Interviewer: This site mixes greasy and aromatic side chains with charged ones, so a binder has to cover the former without stranding the latter. The target is a DUF1436 domain-containing protein from Burkholderiaceae, and the binder is a 63-residue miniprotein.

Target sequence: MEKIDAVANAYFNKDFFYICTMSQGILDYVDPDVAPHYLESGVNDAELGEALRSALRESKCVSAEDFQNLFKSGVIQNAERERVEWAMARYGYKTKRAMYKDMRCCWIKFQGGVVEIKPTFHKSMDCYTGLSNGGPGIIHVRDAVSDAELGAALREGFGRCAGAI

Starting binder: KKLIFSVTFQLYGPQSDDDVARLARRLLRDYGGDFLEADDFEVDIDVSVDDDYSEIILRLYRK

Backbone model:
Amino acid sequence: MEKIDAVANAYFNKDFFYICTMSQGILDYVDPDVAPHYLESGVNDAELGEALRSALRESKCVSAEDFQNLFKSGVIQNAERERVEWAMARYGYKTKRAMYKDMRCCWIKFQGGVVEIKPTFHKSMDCYTGLSNGGPGIIHVRDAVSDAELGAALREGFGRCAGAI
Amino acid sequence: KKLIFSVTFQLYGPQSDDDVARLARRLLRDYGGDFLEADDFEVDIDVSVDDDYSEIILRLYRK
């Protein structure tokens, strides 16, 4: 399999965007050392694209040993909990269920000079899966596009998302 | 039961649910194998496998 250069995940509900850097270890993981981007839902395409490009630039590969040490230390687990708690407090959600209601997710990778934005199906709570056969396709964007063009592509990706909840 | 943590992992390329679940259990053993062998803990692994992409949600609960 060809090496993937960078990975990120992006989430959107009516209140905010959340864009986090994924790094590659034994499994791809939410990188606890890279600050995520929280953006108000009203941001423009250039701001959105800039955040996504920044998240992708911080994506790294770590050795199997480094990944195991990160997971064993608990830092990955703690960072994910803290980020959920922060978002809930910032945007006024009393439960995770309320925050994830109608939340869309795109899985993003950068490989071979192309940003791939994959819209998903929202199964339940924080769980997402690929769109069924015949669903909207993956968006491919060249690295060289402007931040505004990248942000527009991500917004289109969210428009292609589907969900049971 | 009480949630201790929930983490999101991803893996590109074709995977089987069983192989992903085995990997997740091995990571949990390395994290706290003594505790997981006690009957006080419950592991939940939610795997969504697509053509070239898997999402794994790994949750640990205290019973």

What kind of evidence do we have?

Designer: Every structure and binding outcome is computed, with no binder made or tested. Each step applies several swaps to the incumbent, the best design so far, which stays unless it is beaten.

Interviewer: How does Thr8Lys, Phe9Asp, Tyr12Asp and Tyr53Met stack up against the start?

Designer: Far behind in predicted binding, with no reliable pose. On the binder's first strand, Phe9 covers target Leu27, Tyr29, Phe67 and Phe71, while Tyr12 meets target Ile4, Val7 and Lys109. Carboxylates probably suit neither largely hydrophobic patch.

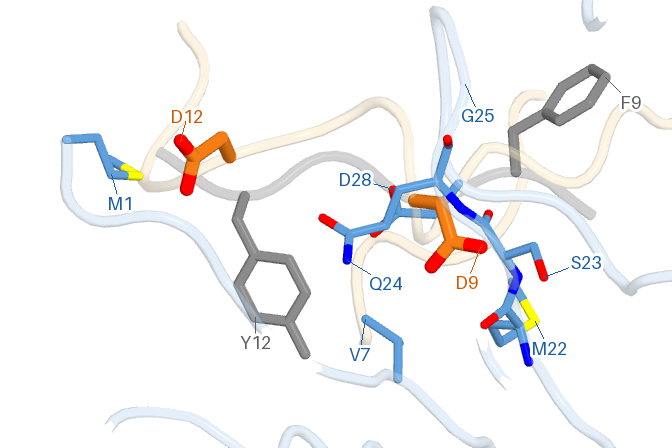
Tyr12Asp and Phe9Asp are overlaid on the earlier pose near target Val7, Met22 and Asp28, with old side chains gray, new ones orange and target residues blue. Here and below, any dashes link polar atoms that lie close in one sampled model; only those that persist from model to model count as bonds in the text.

Interviewer: How do Ser6Thr, Tyr31Arg, Tyr53Arg and Glu55Asp alter recognition?

Designer: Predicted recognition worsens greatly, and the pose is uncertain. Helix residue Tyr31 lies against target Phe71 and Lys72, and third-strand Tyr53 against target Trp107 and Lys118. Each arginine might bring positive charge too near a lysine.

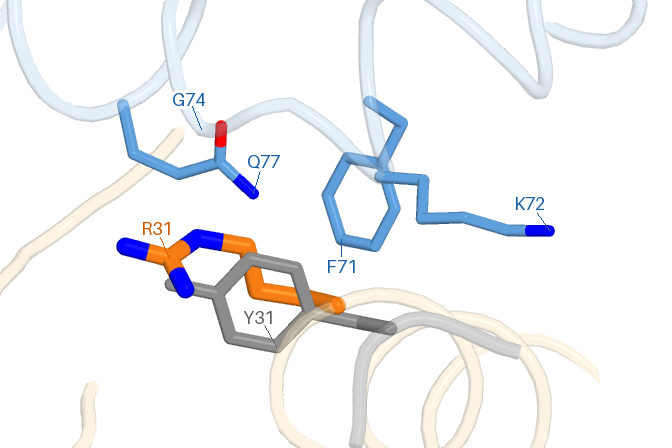
Tyr31Arg is shown near target Phe71, Lys72 and Gln77.

Interviewer: Does the Tyr12Trp, Tyr53His and Glu55Gln variant bind more tightly?

Designer: Yes, it is predicted to, and it becomes the incumbent. Trp12 keeps the tyrosine's partners and adds target Trp107, Ile108 and Lys118. His53 retains the old ring's contacts, and Gln55 keeps the hydrogen bond to target Tyr128's backbone. The broader indole is a plausible cause, though no swap is isolated.

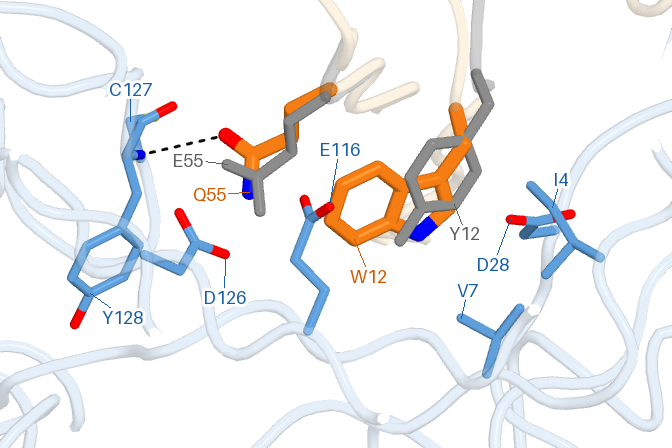
Tyr12Trp and Glu55Gln appear with target Ile4, Val7 and Tyr128.

Interviewer: How does Leu23Ile, Tyr31Gln, Ser48Ala and Ser54Ala fare?

Designer: Better in the prediction, so all four carry forward. In the helix, Ile23 keeps target Leu27 but loses Ile26, while Gln31 still meets target Phe71 and Lys72. Ala48 gives up a hydrogen bond to target Lys123, and position 54 remains without a steady partner. Binder Asp50 gains a hydrogen bond to target Gly130's backbone, but the contacts hardly explain the improvement.

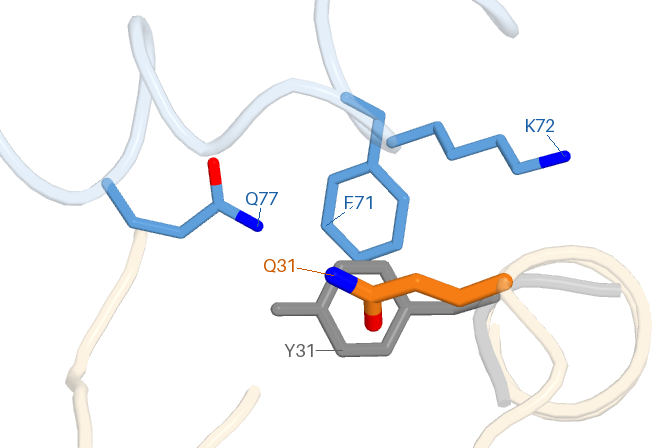
Tyr31Gln is drawn beside target Phe71, Lys72 and Gln77.

Interviewer: Is it correct that Thr8Lys, Trp12Tyr, Leu58Trp and Arg59Tyr outperforms the incumbent?

Designer: No, it is predicted to underperform badly. Lys8 trades the threonine's hydrogen bonds with target Glu80 for one to target Asp126's backbone. Tyr12 reaches only target Ile4 and Lys109, and Tyr59 forfeits the salt bridge to target Asp126. Trp58 merely retains target Phe71, probably offering little compensation.

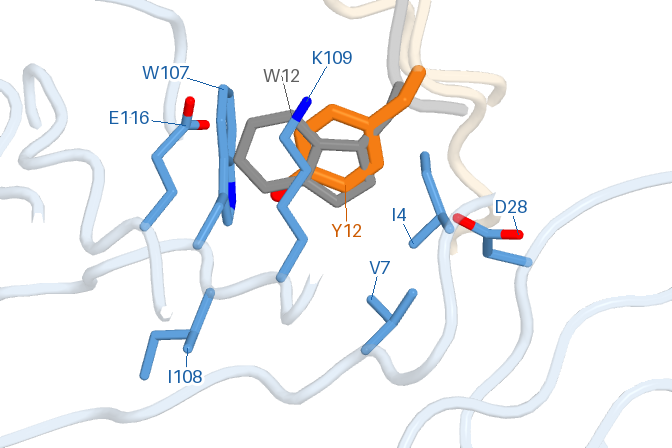
Trp12Tyr is shown among target Ile4, Val7, Trp107 and Lys109.

Interviewer: Val7Ile, Trp12Ile, Gln31Glu and Ile56Met: good idea or bad?

Designer: Bad, as predicted binding drops sharply. Ile12 loses target Trp107, Ile108 and Lys118, suggesting that a branched chain cannot span the indole's patch. Glu31 exchanges target Lys72 for Gln68. Ile7 stays on target Gln77, and Met56 settles against target Leu27.

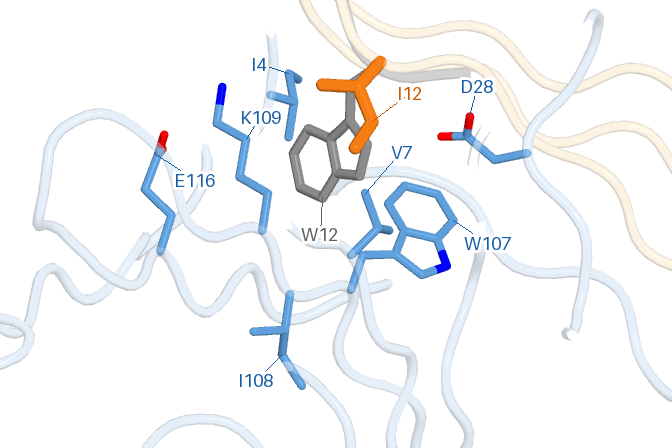
Trp12Ile appears with target Ile4, Val7, Trp107 and Ile108.

Interviewer: Where does Ser6Pro, Phe9His, Ala48Arg and Arg59Glu stand against the incumbent?

Designer: Far behind by prediction, without a dependable pose. Histidine is a polar substitute for Phe9 in its greasy patch, and Glu59 would face target Asp126 with like charge. Proline may also distort the first strand.

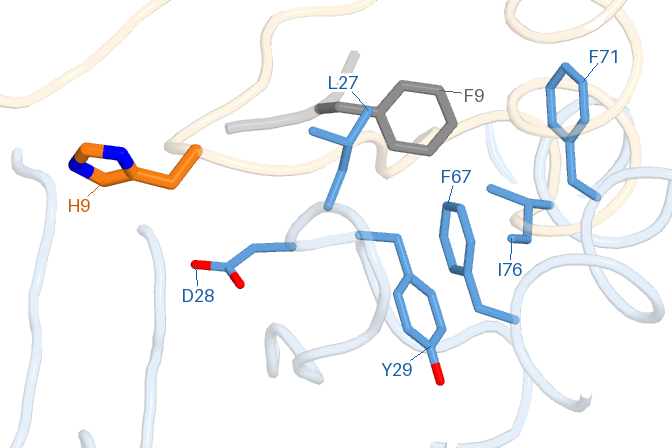
Phe9His is overlaid on the earlier pose by target Leu27, Tyr29, Phe67 and Phe71.

Interviewer: What do Phe5Tyr, Val49Ala, His53Ile and Ile57Pro do to recognition?

Designer: Modelled recognition gets much worse. Tyr5 keeps target Gln77, Ile53 touches target Trp107 and Lys118, and Ala49 loses only a glancing contact. Pro57, however, loses target Asp126 and Cys127, and binder Thr8's bonds to target Glu80 vanish. Proline lacks a backbone NH, so it may unsettle the binder's sheet.

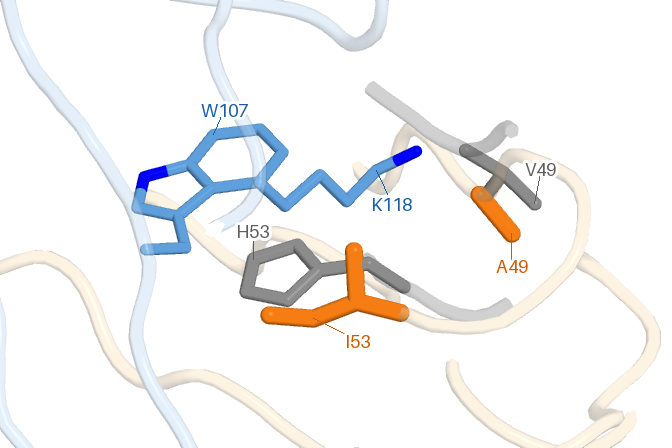
His53Ile and Val49Ala are shown with target Trp107 and Lys118.

Interviewer: Is binding tighter with Leu11Ile, Trp12Tyr, Asp52Trp and Ile56Trp?

Designer: No, it is predicted to be much weaker. Ile11 and Trp56 both meet target Leu27, but Tyr12 loses target Trp107, Ile108 and Lys118. In the loop, Trp52 replaces a salt bridge to target Lys118 with packing on that lysine, Lys109 and Ile138. Added bulk apparently does not repay those losses.

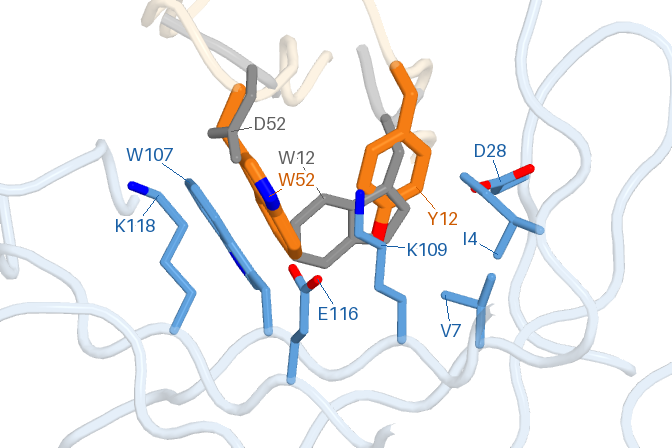
Trp12Tyr and Asp52Trp appear near target Trp107, Lys109 and Lys118.

Interviewer: How does the Phe9Pro, Gln10His, Val49Ile and His53Lys variant fare?

Designer: Far worse in the model, with no trustworthy pose. Pro9 removes the aromatic ring right beside binder Gln10, whose backbone pairs with target Asp28, so it could disrupt packing and pairing together.

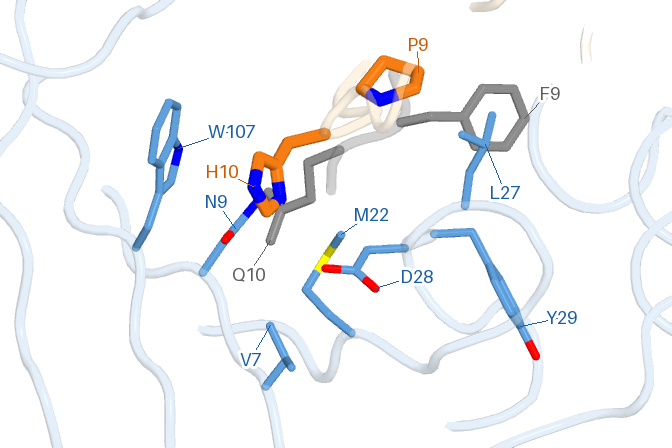
Gln10His and Phe9Pro are drawn with target Asn9, Leu27, Asp28 and Tyr29.

Interviewer: Would you say Phe5Leu, Ile23Lys, Leu27Gln and Arg59His outperforms the incumbent?

Designer: No, it is expected to underperform. Lys23 leaves target Leu27, and binder Gln27 abandons target Phe67 and Phe71 for Ile26, suggesting that these helix positions need nonpolar side chains. Leu5 keeps target Gln77, while His59 replaces the salt bridge to target Asp126 with a hydrogen bond.

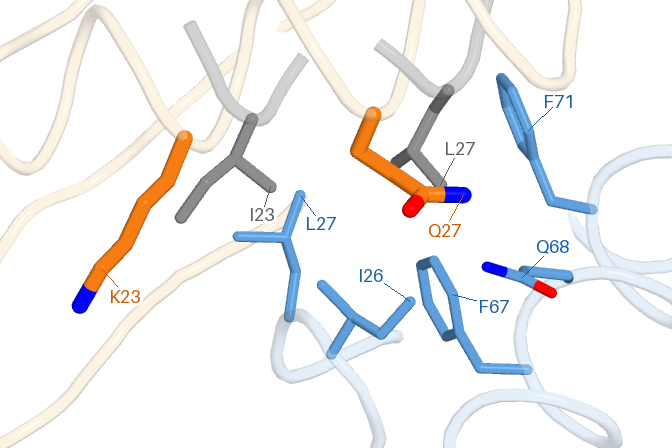
Leu27Gln and Ile23Lys are shown near target Ile26, Leu27, Phe67 and Phe71.

Interviewer: Phe5Asn, Gln10Leu, Gln31Trp and Arg59Phe: good or bad for binding?

Designer: Bad, with a steep predicted drop. Leu10 keeps the backbone pairing and meets target Trp107, but cannot hydrogen-bond to target Asn9. Phe59 loses the salt bridge. Asn5 bonds to target Gln77's backbone and Trp31 packs against that glutamine, apparently without making up the difference.

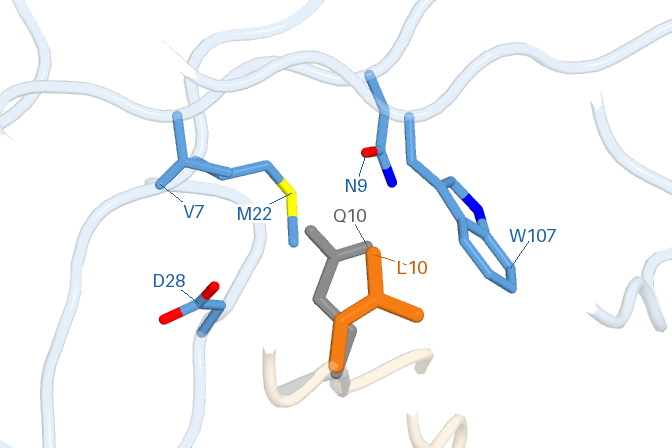
Gln10Leu appears among target Asn9, Met22, Asp28 and Trp107.

Interviewer: How does Leu3Glu, Leu11Ser and Asp46Glu stack up?

Designer: Behind the incumbent, as computed. Glu3 gains a salt bridge to target Lys96, although binder Arg59 now sits near that same positive charge, and Glu46 rests on target Cys127. Ser11 only grazes target Leu27, and losing the leucine's hydrophobic cover may outweigh the gains.

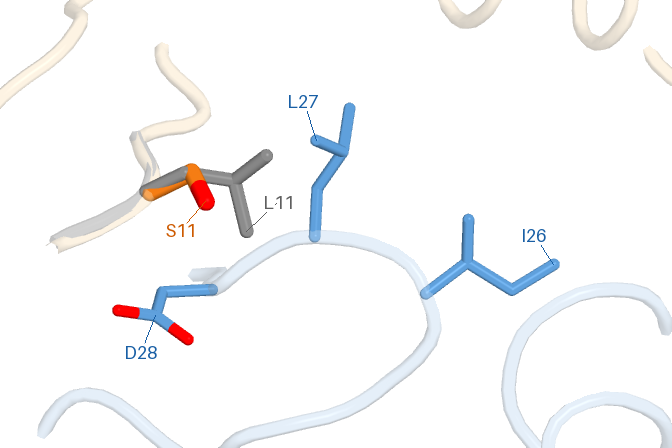
Leu11Ser is shown beside target Ile26, Leu27 and Asp28.

Interviewer: How does recognition change with Trp12Gly, Gln31Asn, His53Phe and Leu58Phe?

Designer: It is predicted to worsen. Gly12 gives up nearly all the indole's contacts, while Asn31 adds target Gln68, Phe53 adds target Lys118, and Phe58 keeps target Phe71. The setback is smaller than in the steps returning to Tyr12, so side-chain size there cannot explain everything.

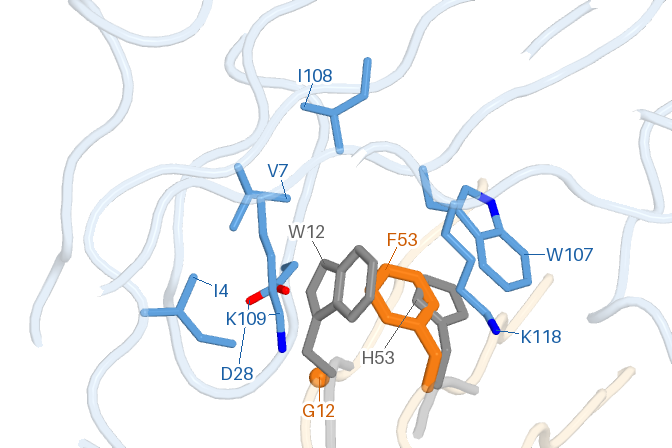
Trp12Gly and His53Phe appear with target Ile4, Trp107 and Lys118.

Interviewer: Does Phe5Ser, Gln10Phe and Asp52Asn tighten binding?

Designer: No, predicted binding is weaker. Ser5 loses target Gln77, and Phe10 reaches target Trp107 but drops the hydrogen bond to target Asn9. Asn52 reduces the salt bridge with target Lys118 to a hydrogen bond, and binder Arg59's bridge also goes. Any of these could contribute.

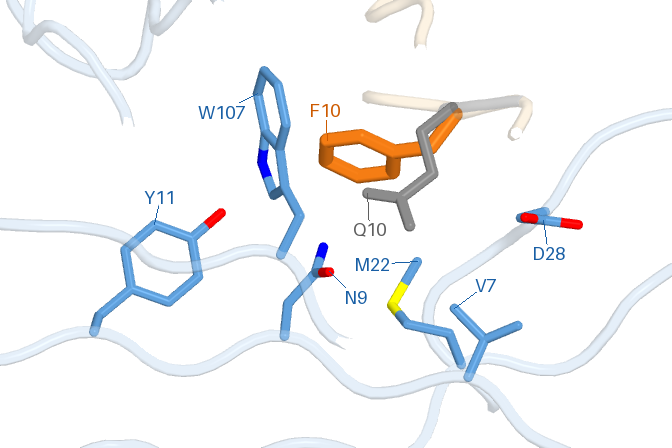
Gln10Phe is drawn with target Asn9, Met22 and Trp107.

Interviewer: And how does Phe9Asn, Gln55Phe and Arg59Val fare?

Designer: Much worse by prediction, with the pose unresolved. Asn9 offers a small amide to a hydrophobic patch, Phe55 has no side-chain donor for target Tyr128's backbone, and Val59 cannot pair with target Asp126's charge.

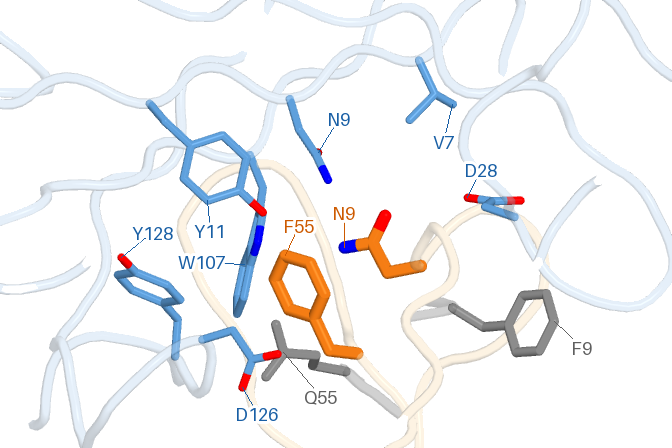
Phe9Asn and Gln55Phe are overlaid on the earlier pose near target Asp28, Trp107 and Tyr128.

Interviewer: Is it fair to say Gln10His, Leu27Phe, Leu28Met and Ile56Met beats the incumbent?

Designer: No, it is predicted to fall short. His10 preserves the bonds to target Asn9 and Asp28, binder Phe27 keeps target Phe67 and Phe71, and Met56 meets target Leu27. Met28 loses a faint contact and binder Gln55 slips off target Trp107, but these small changes leave the decline largely unexplained.

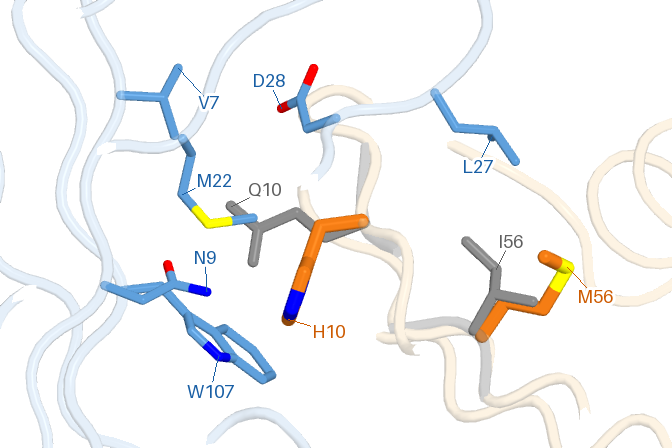
Gln10His and Ile56Met are shown with target Asn9, Met22, Leu27 and Asp28.

Interviewer: Gln10His, Trp12Leu, Leu27Phe and Ile56Met: good idea or bad?

Designer: Bad, since modelled affinity falls a long way. The three swaps shared with the previous step make the same contacts, but Leu12 retains only target Ile4. That points to the missing indole, although the two variants also differ at binder position 28.

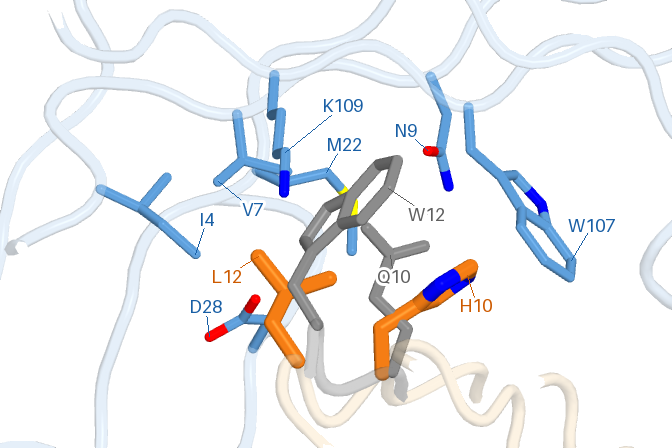
Trp12Leu and Gln10His appear near target Ile4, Asn9, Trp107 and Lys109.

Interviewer: Where does Gln10Lys, Leu28Phe, Ala48Arg and Gln55Ala stand?

Designer: Far behind in predicted binding. Lys10 keeps the glutamine's hydrogen bonds, and Phe28 still only brushes target Phe71. Arg48 approaches target Lys123, probably repelling it. Ala55 loses target Trp107 and the bond to Tyr128, and binder Thr8 lets go of target Glu80.

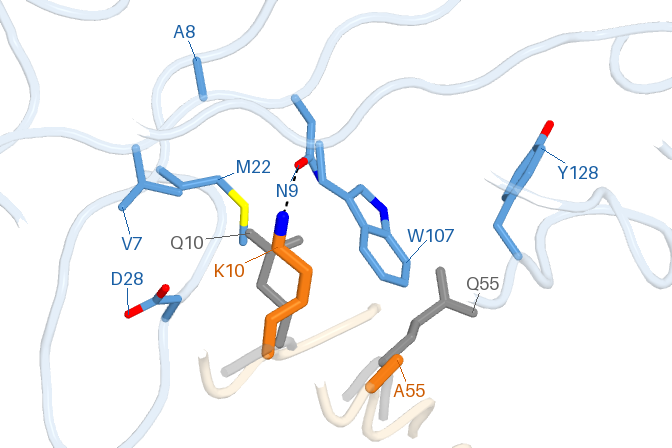
Gln10Lys and Gln55Ala are drawn with target Asn9, Asp28, Trp107 and Tyr128.

Interviewer: Which design is best overall?

Designer: The one from the fourth step, carrying Tyr12Trp, Leu23Ile, Tyr31Gln, Ser48Ala, Tyr53His, Ser54Ala and Glu55Gln. It is predicted to bind far better than the start, with a confidently modelled interface.

Final binder: KKLIFSVTFQLWGPQSDDDVARIARRLLRDQGGDFLEADDFEVDIDVAVDDDHAQIILRLYRK

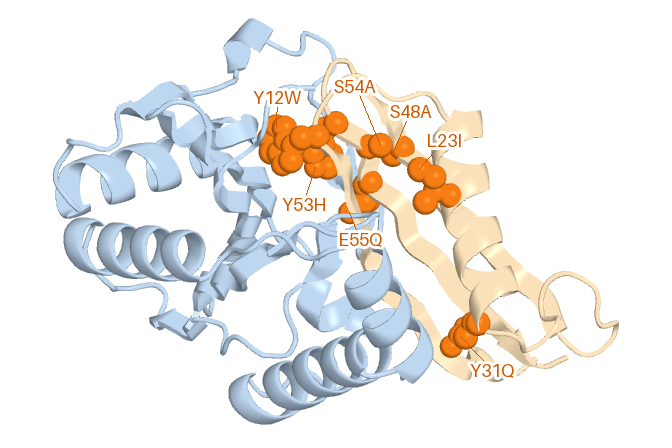
The whole final complex shows the target in pale blue, the binder in pale orange and side chains that differ from the start as orange spheres.

Interviewer: So what does this target want from a binder?

Designer: Since swaps come in groups, each preference is an inference. The predictions favor a first strand with Phe9 on the target's Leu27, Tyr29, Phe67 and Phe71 patch, and Trp12 stretching from target Ile4 to Trp107 and Lys118. Between them, Gln10 pairs with target Asp28 and hydrogen-bonds to target Asn9. Nonpolar side chains at binder positions 11, 23, 27 and 58 complete the hydrophobic cover.

Around that core, they favor Thr8 bonding to target Glu80, Gln55 to target Tyr128's backbone, Asp50 and Asp52 facing target Lys118, and Arg59 facing target Asp126. They disfavor replacing Phe9 or Trp12, putting proline in the strands, making the hydrophobic positions polar, and adding positive charge beside the target's lysines.